The target is a DUF2642 domain-containing protein from Paenibacillaceae.

Target sequence: MNFEERLSAFIGRVIEVVYSNQFIQGRLLRVANEVFVVQAESSNYIPEPREVLIFTENVSFIRIPPR

Starting nanobody, numbered sequentially along the chain: QVQLVESGGGLVQAGGSLRLSCAASGLTSSIIASAWFRRAPGKEREFVAAIKKKSGSTYYADSVKGRFTISRDHAKNTVSLQMNSLRPEDTAVYYCAAVARVRPPGSRGYVNYLYWGQGTRVTVSA

Backbone model:
Amino acid sequence: MNFEERLSAFIGRVIEVVYSNQFIQGRLLRVANEVFVVQAESSNYIPEPREVLIFTENVSFIRIPPR
Amino acid sequence: QVQLVESGGGLVQAGGSLRLSCAASGLTSSIIASAWFRRAPGKEREFVAAIKKKSGSTYYADSVKGRFTISRDHAKNTVSLQMNSLRPEDTAVYYCAAVARVRPPGSRGYVNYLYWGQGTRVTVSA
């Protein structure tokens, strides 16, 4: 099972992504060929939820916190 | 902030072609990639295609591979989607998206924000 197939099992879950010297936390919205989209949660620096497109080739690792 | 305006949508017969365009304005130097998504009635938005600004690498959903081509004109800050061999199931509102690498105030690092256009309607009739 490839990375995208494994990741697709967690659509709807909040995930933590270490990606090209960045850390992004948010709800996994969709997974496609070589890309996935996370809805980043709002914060003092992100006044509204924003969708973030991530290229799988740039991911170092993903943590999926328990519900 | 980045503003995106789509154009080129319309009505086309199955088997036909259509070219969508997306013009970016504002903090366009922060854009590192551009993408197209679409939303058919009653469905969630789905990924269509993406292109990285620097490398020019392209990415396609399986459903459009071989039929759609994404391209970027750096001089005009525009991204295009050439849609060939259109089918009724390609009917959707098509949204341009930009991935912008920004450093929020007080942050030590960059965040990749997705900015969305308002969408352009594509209807493919049988």

Every structure and every change in binding described here is a computed prediction, not a measurement.

The first mutant carries V111P and Y113T, both in the nanobody's CDR3 loop, and its predicted affinity is higher. V111 only grazes the target's Q22, whereas the proline settles against the target's I46. Y113 leans on the target's I46 and R50; the smaller threonine lets go of I46 but stays against R50 and hydrogen bonds to it. Nearby, the binder's S107 and N112 gain hydrogen bonds to the target backbone at Y45 and L53, respectively. The loop as a whole may be seated better, though neither mutation can be credited alone. This mutant becomes the template, the best design so far and the base for further mutations.

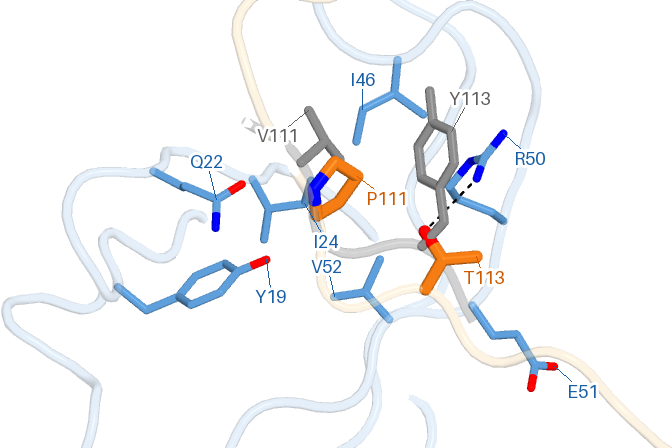
V111P and Y113T, with old side chains in gray, new ones in orange, and target residues including Q22, I46 and R50 in blue. Here and below, any dashes link polar atoms that lie close in one sampled model; the text follows the consensus of the predictions, so the two can differ.

Next, P111D changes the same CDR3 position again. Predicted affinity increases. The proline's contact with the target's I46 gives way to a salt bridge with R50 and packing against V52. The binder loses the S107 hydrogen bond and the contact between its framework residue F37 and the target's R30, so pairing a negative side chain with R50 appears to be worth more than what is given up. D111 joins the template.

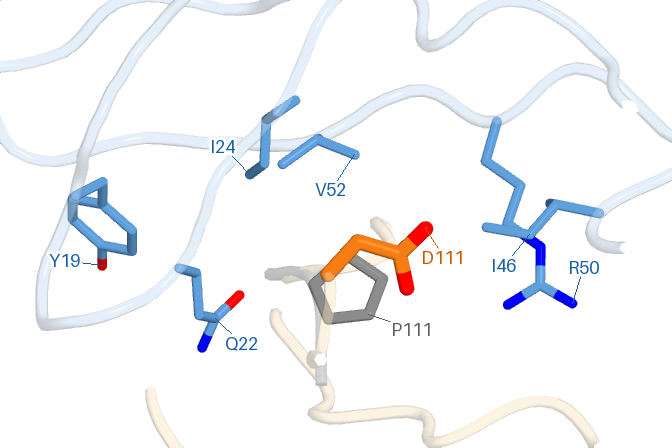
P111D among target residues including I46, R50 and V52.

K52I in CDR2, combined with Y110M and L114H in CDR3, gives a much lower predicted affinity. In the template, K52 lies against the target's F55 and forms a salt bridge with E57, which isoleucine cannot do. Y110 rests on the target's Q22, and L114 on its V37, E51 and L53. The mutant has no reliable modelled complex, so it is unclear which disruption matters most. The template stays as it is.

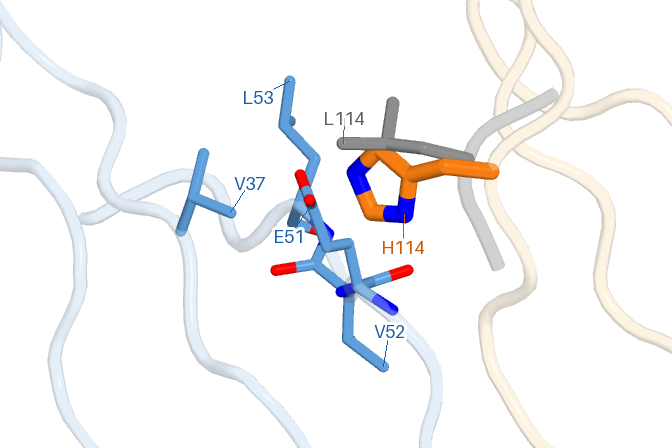
L114H overlaid on the template's pose, beside target residues V37, E51, V52 and L53.

With S107G, Y110M and L114Y, all in CDR3, predicted affinity decreases sharply. S107 has no lasting target contact to lose, although glycine could loosen the loop. The other mutations take an aromatic ring away from the target's Q22 and put a bulky one where leucine meets the target's V37 and L53. Crowding is plausible, but this mutant cannot be placed on the target with confidence.

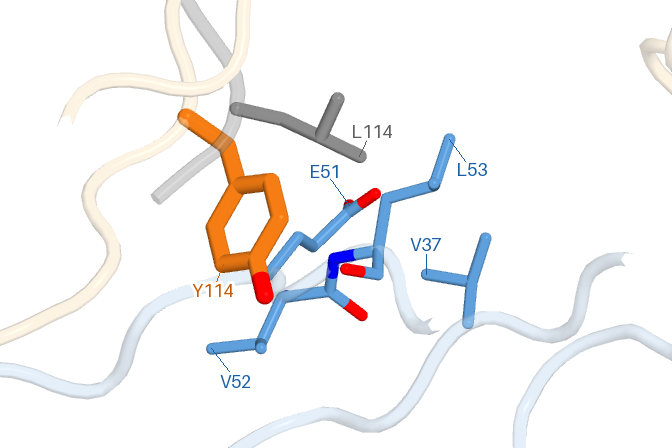
L114Y superimposed on the template's pose, with the target's V37, E51, V52 and L53.

Another CDR3 mutant combines P105R, D111I and T113A. Its predicted affinity is far lower than the template's. Isoleucine at 111 touches the target's I46 and R50 but has no charge for the salt bridge. Alanine at 113 loses the hydrogen bond to R50 and hardly reaches that residue, while arginine at 105 finds no steady partner where proline brushed the target's Y45. The likeliest cost is the loss of both polar links to R50.

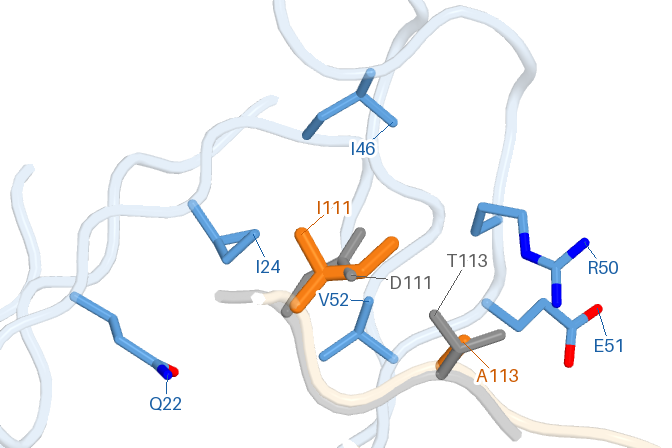
D111I and T113A near the target's I46, R50, E51 and V52.

Pairing S107R with N112L in CDR3 lowers predicted affinity. Both new side chains do find partners: R107 lies against the target's Y45, and L112 against Y19, I24 and V52, with its backbone hydrogen bonding to R50. However, the hydrogen bonds from N112 to the backbone of the target's L53 disappear, and the binder's L114 loses touch with the target's V37. The added packing apparently fails to make up for this, and neither mutation is kept.

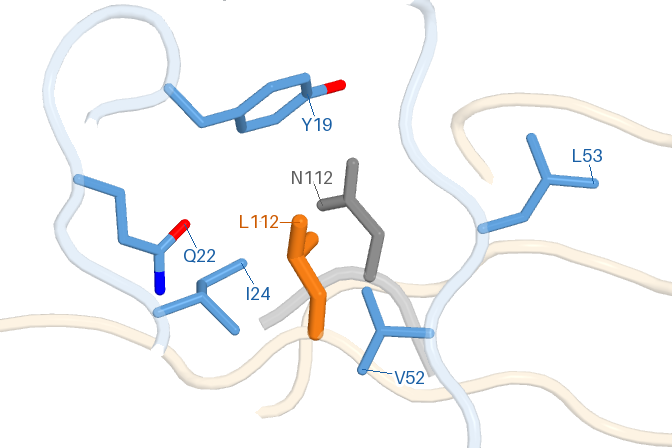
N112L surrounded by target residues Y19, Q22, I24, V52 and L53.

The CDR3 mutations V102I, D111V and T113K come next, and predicted affinity is much lower. No dependable bound structure emerges, leaving only the template to reason from. There, V102 makes no steady contact, while D111 and T113 both engage the target's R50. Removing the negative charge and adding a positive lysine would be expected to suit that arginine poorly.

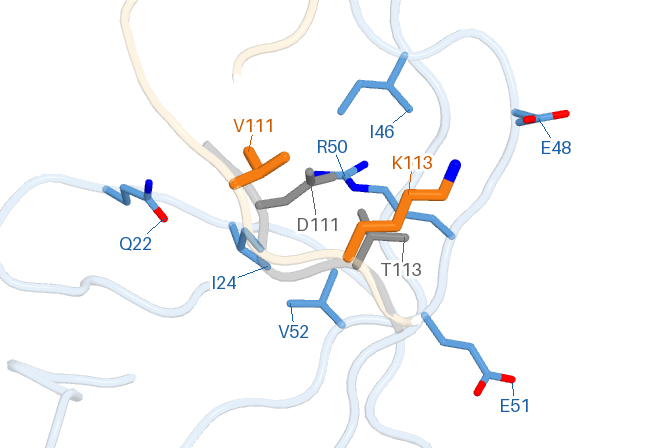
D111V and T113K with target residues including I46, E48, R50 and E51.

The next mutant brings together S57R in CDR2 with V99L and N112D in CDR3. Predicted affinity increases. Where serine had no steady contact, the binder's R57 forms salt bridges with the target's E34 and E57. L99 sits against the target's L53, as valine did. D112 trades the asparagine's hydrogen bonds to L53 for bonds to the target's Y19 and Q22, plus one from its backbone to R50.

Elsewhere, the binder's F37 regains the target's R30 and leaves L53, and L114 slips away from the target's V37. The new charge pairing is an appealing explanation for the gain, but no mutant separates it from the other changes. All three mutations enter the template.

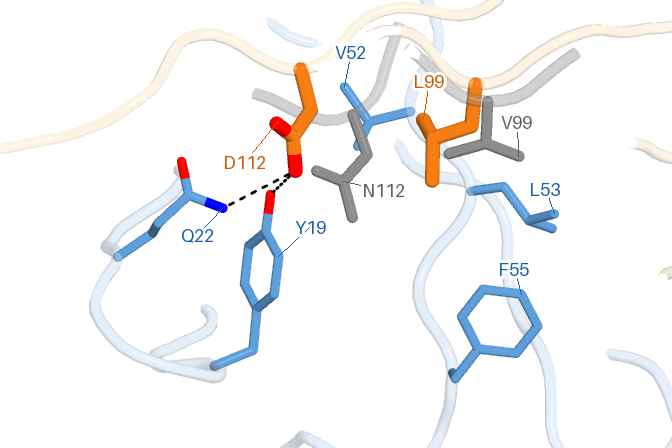
N112D and V99L beside the target's Y19, Q22, V52, L53 and F55.

G109T, alone in CDR3, leaves predicted affinity essentially unchanged. Neither glycine nor threonine makes lasting contact with the target, which suggests that the loop has room for a small side chain here but gains nothing from it. The template keeps its glycine.

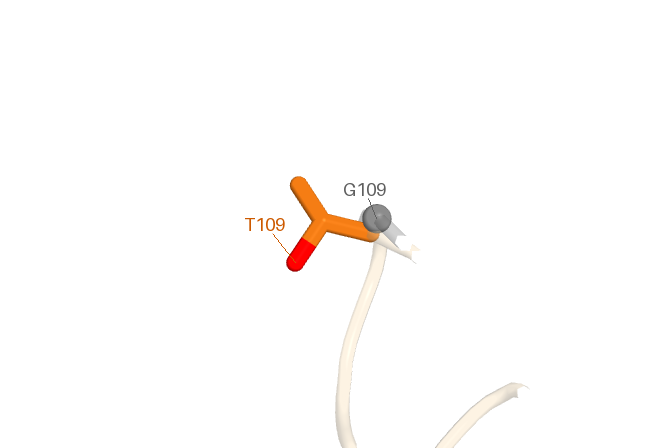
G109T, with no target residue close enough to be drawn.

After the single CDR3 mutation L114R, predicted affinity decreases steeply. The template's leucine lies across E51, V52 and L53 on a target strand, and its backbone hydrogen bonds to the backbone of E51. Arginine might look like a natural partner for that glutamate, yet the mutant yields no convincing complex. The site seems to depend on leucine's nonpolar fit, which a long, charged side chain would struggle to reproduce.

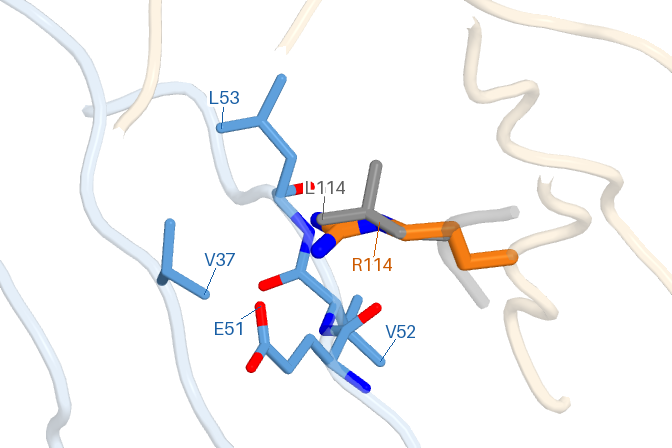
L114R next to target residues V37, E51, V52 and L53.

L99W and D112A, both in CDR3, together make predicted affinity far lower. Tryptophan may be too large for the space by the target's L53 that valine and leucine both occupy, and alanine cannot keep the side-chain hydrogen bonds to the target's Y19 and Q22. Either or both could be responsible, and the mutant's position on the target is too uncertain to say more.

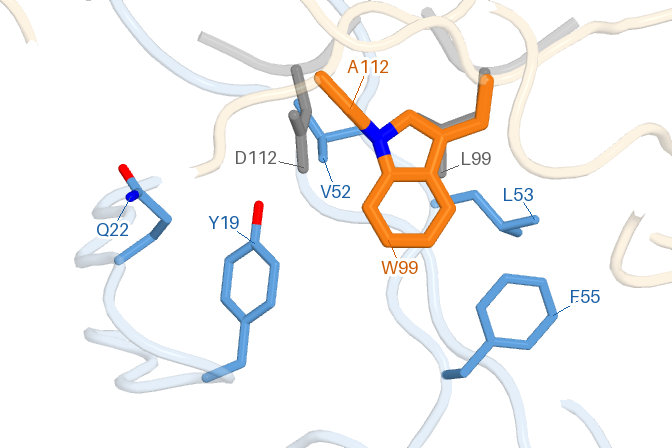
L99W and D112A with the target's Y19, Q22, V52, L53 and F55.

L114I swaps the CDR3 leucine for its isomer. Predicted affinity is much lower. Isoleucine keeps the backbone hydrogen bond to the target's E51 and still touches E51, V52 and L53, so the local contacts do not explain the drop. The visible losses are in the binder's framework, where F37 no longer rests on the target's R30 and R45 loses its backbone hydrogen bond to it. Branching closer to the backbone may shift how the whole nanobody sits. Even a conservative substitution can be costly, and the template retains leucine.

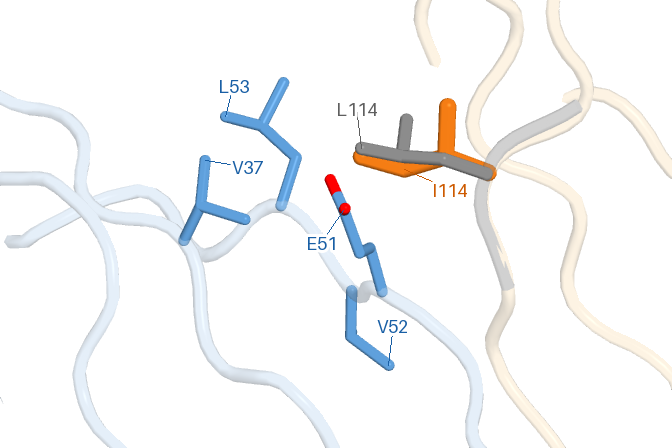
L114I against target residues V37, E51, V52 and L53.

For the CDR3 combination R101Q, D111L and L114K, the result is a large decrease in predicted affinity. R101 only skims the target's Y19, S20 and Q22 in the template, so the other mutations are the stronger suspects. One removes the salt bridge to the target's R50, and the other puts a charge where leucine meets the target strand. There is no trustworthy model of the bound mutant to confirm this.

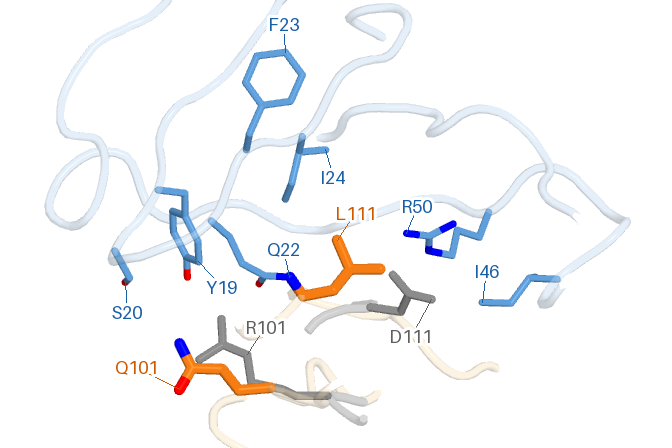
D111L and R101Q near target residues including Y19, S20, Q22, I46 and R50.

D112Y and T113M enlarge two neighboring CDR3 side chains, and predicted affinity decreases greatly. Tyrosine lies against the target's Y19, Q22 and V52 and keeps the backbone hydrogen bond to R50, but the aspartate's bonds to Y19 and Q22 are gone. Methionine touches the target's R50, as threonine does, and adds I46. As in the mutant containing N112L, extra packing seems a poor exchange for the hydrogen bonds of a small polar residue at 112.

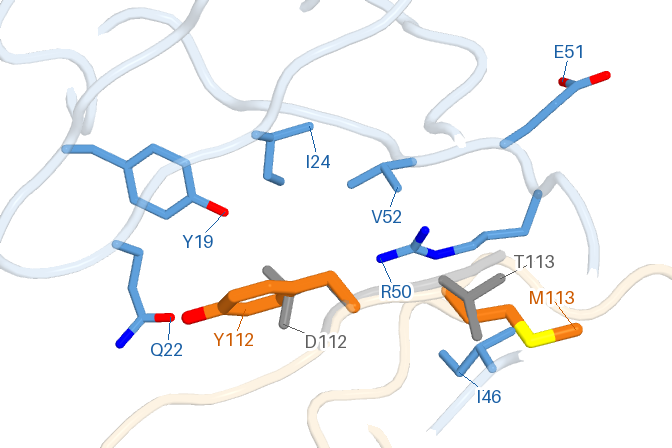
D112Y and T113M among the target's Y19, Q22, I46, R50 and V52.

In CDR2, the mutations K52N, R57Y and Y59K arrive together. Predicted affinity is far lower. In the template, K52 forms a salt bridge with the target's E57, and R57 pairs with both E34 and E57. Y59 lies against the target's E34 and F55 while hydrogen bonding to E57. The mutant replaces all of these side chains, and a new lysine at 59 apparently cannot compensate, though no bound arrangement is predicted with confidence.

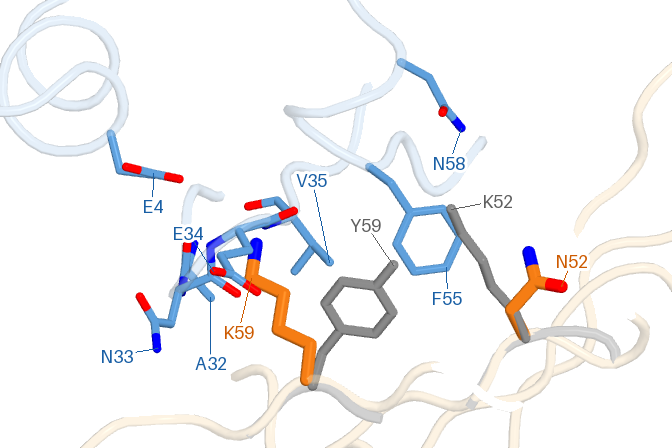
Y59K and K52N laid onto the template's pose, with target residues including E34, V35, F55 and N58.

Combining K52R in CDR2 with L114H in CDR3 sharply decreases predicted affinity. Arginine preserves the positive charge that faces the target's E57, although its shape could fit less well against F55. Histidine puts a polar ring in leucine's place beside the target's V52 and L53. The single mutants at 114 make histidine the likelier cause, but this complex is too uncertain to interpret, and the template is unchanged.

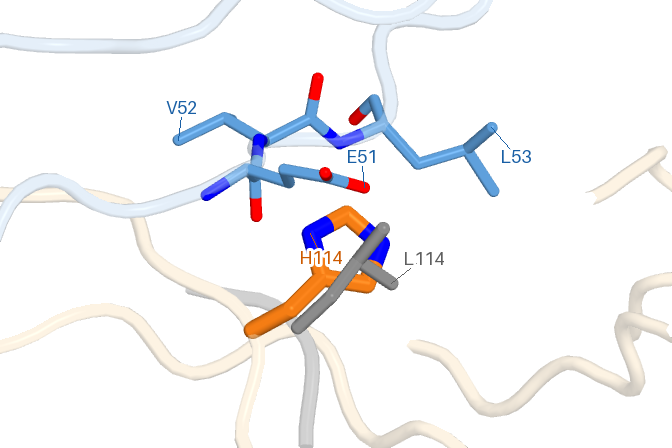
L114H beside the target's E51, V52 and L53.

The best design overall is the template carrying S57R, V99L, V111D, N112D and Y113T relative to the starting nanobody. Its predicted affinity is much higher than at the start, and its interface is modelled with moderate confidence.

Final sequence: QVQLVESGGGLVQAGGSLRLSCAASGLTSSIIASAWFRRAPGKEREFVAAIKKKSGRTYYADSVKGRFTISRDHAKNTVSLQMNSLRPEDTAVYYCAALARVRPPGSRGYDDTLYWGQGTRVTVSA

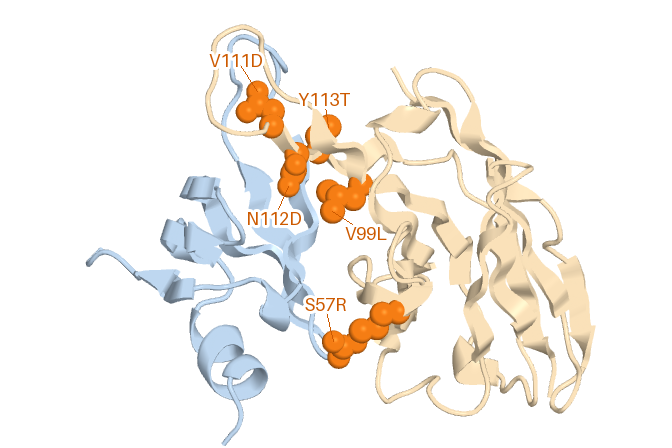
The whole final complex, with the target in pale blue, the binder in pale orange, and side chains that differ from the start as orange spheres.

Against this target, the predictions favor a CDR3 that meets the strand from R50 to L53 with small polar side chains followed by a leucine. That means aspartate at binder position 111 to pair with the target's R50, a hydrogen-bonding residue such as aspartate at 112 for the target's Y19 and Q22, and a compact threonine at 113. Leucine is preferred at 114, even over isoleucine, and a medium-sized aliphatic residue at 99 suits the target's L53. The evidence is most direct at 111 and 114, since the other contact positions change only in combinations.

In CDR2, the predictions favor positive side chains at 52 and 57 facing the target's acidic E34 and E57, with tyrosine at 59 against F55. The binder's A33, F37, R45, F47 and A50 also contact the target, but alternatives there are untested. The changes to avoid are replacing L114, removing the negative charge at 111, stripping those CDR2 contacts, and trading hydrogen bonds at 112 and 113 for hydrophobic bulk.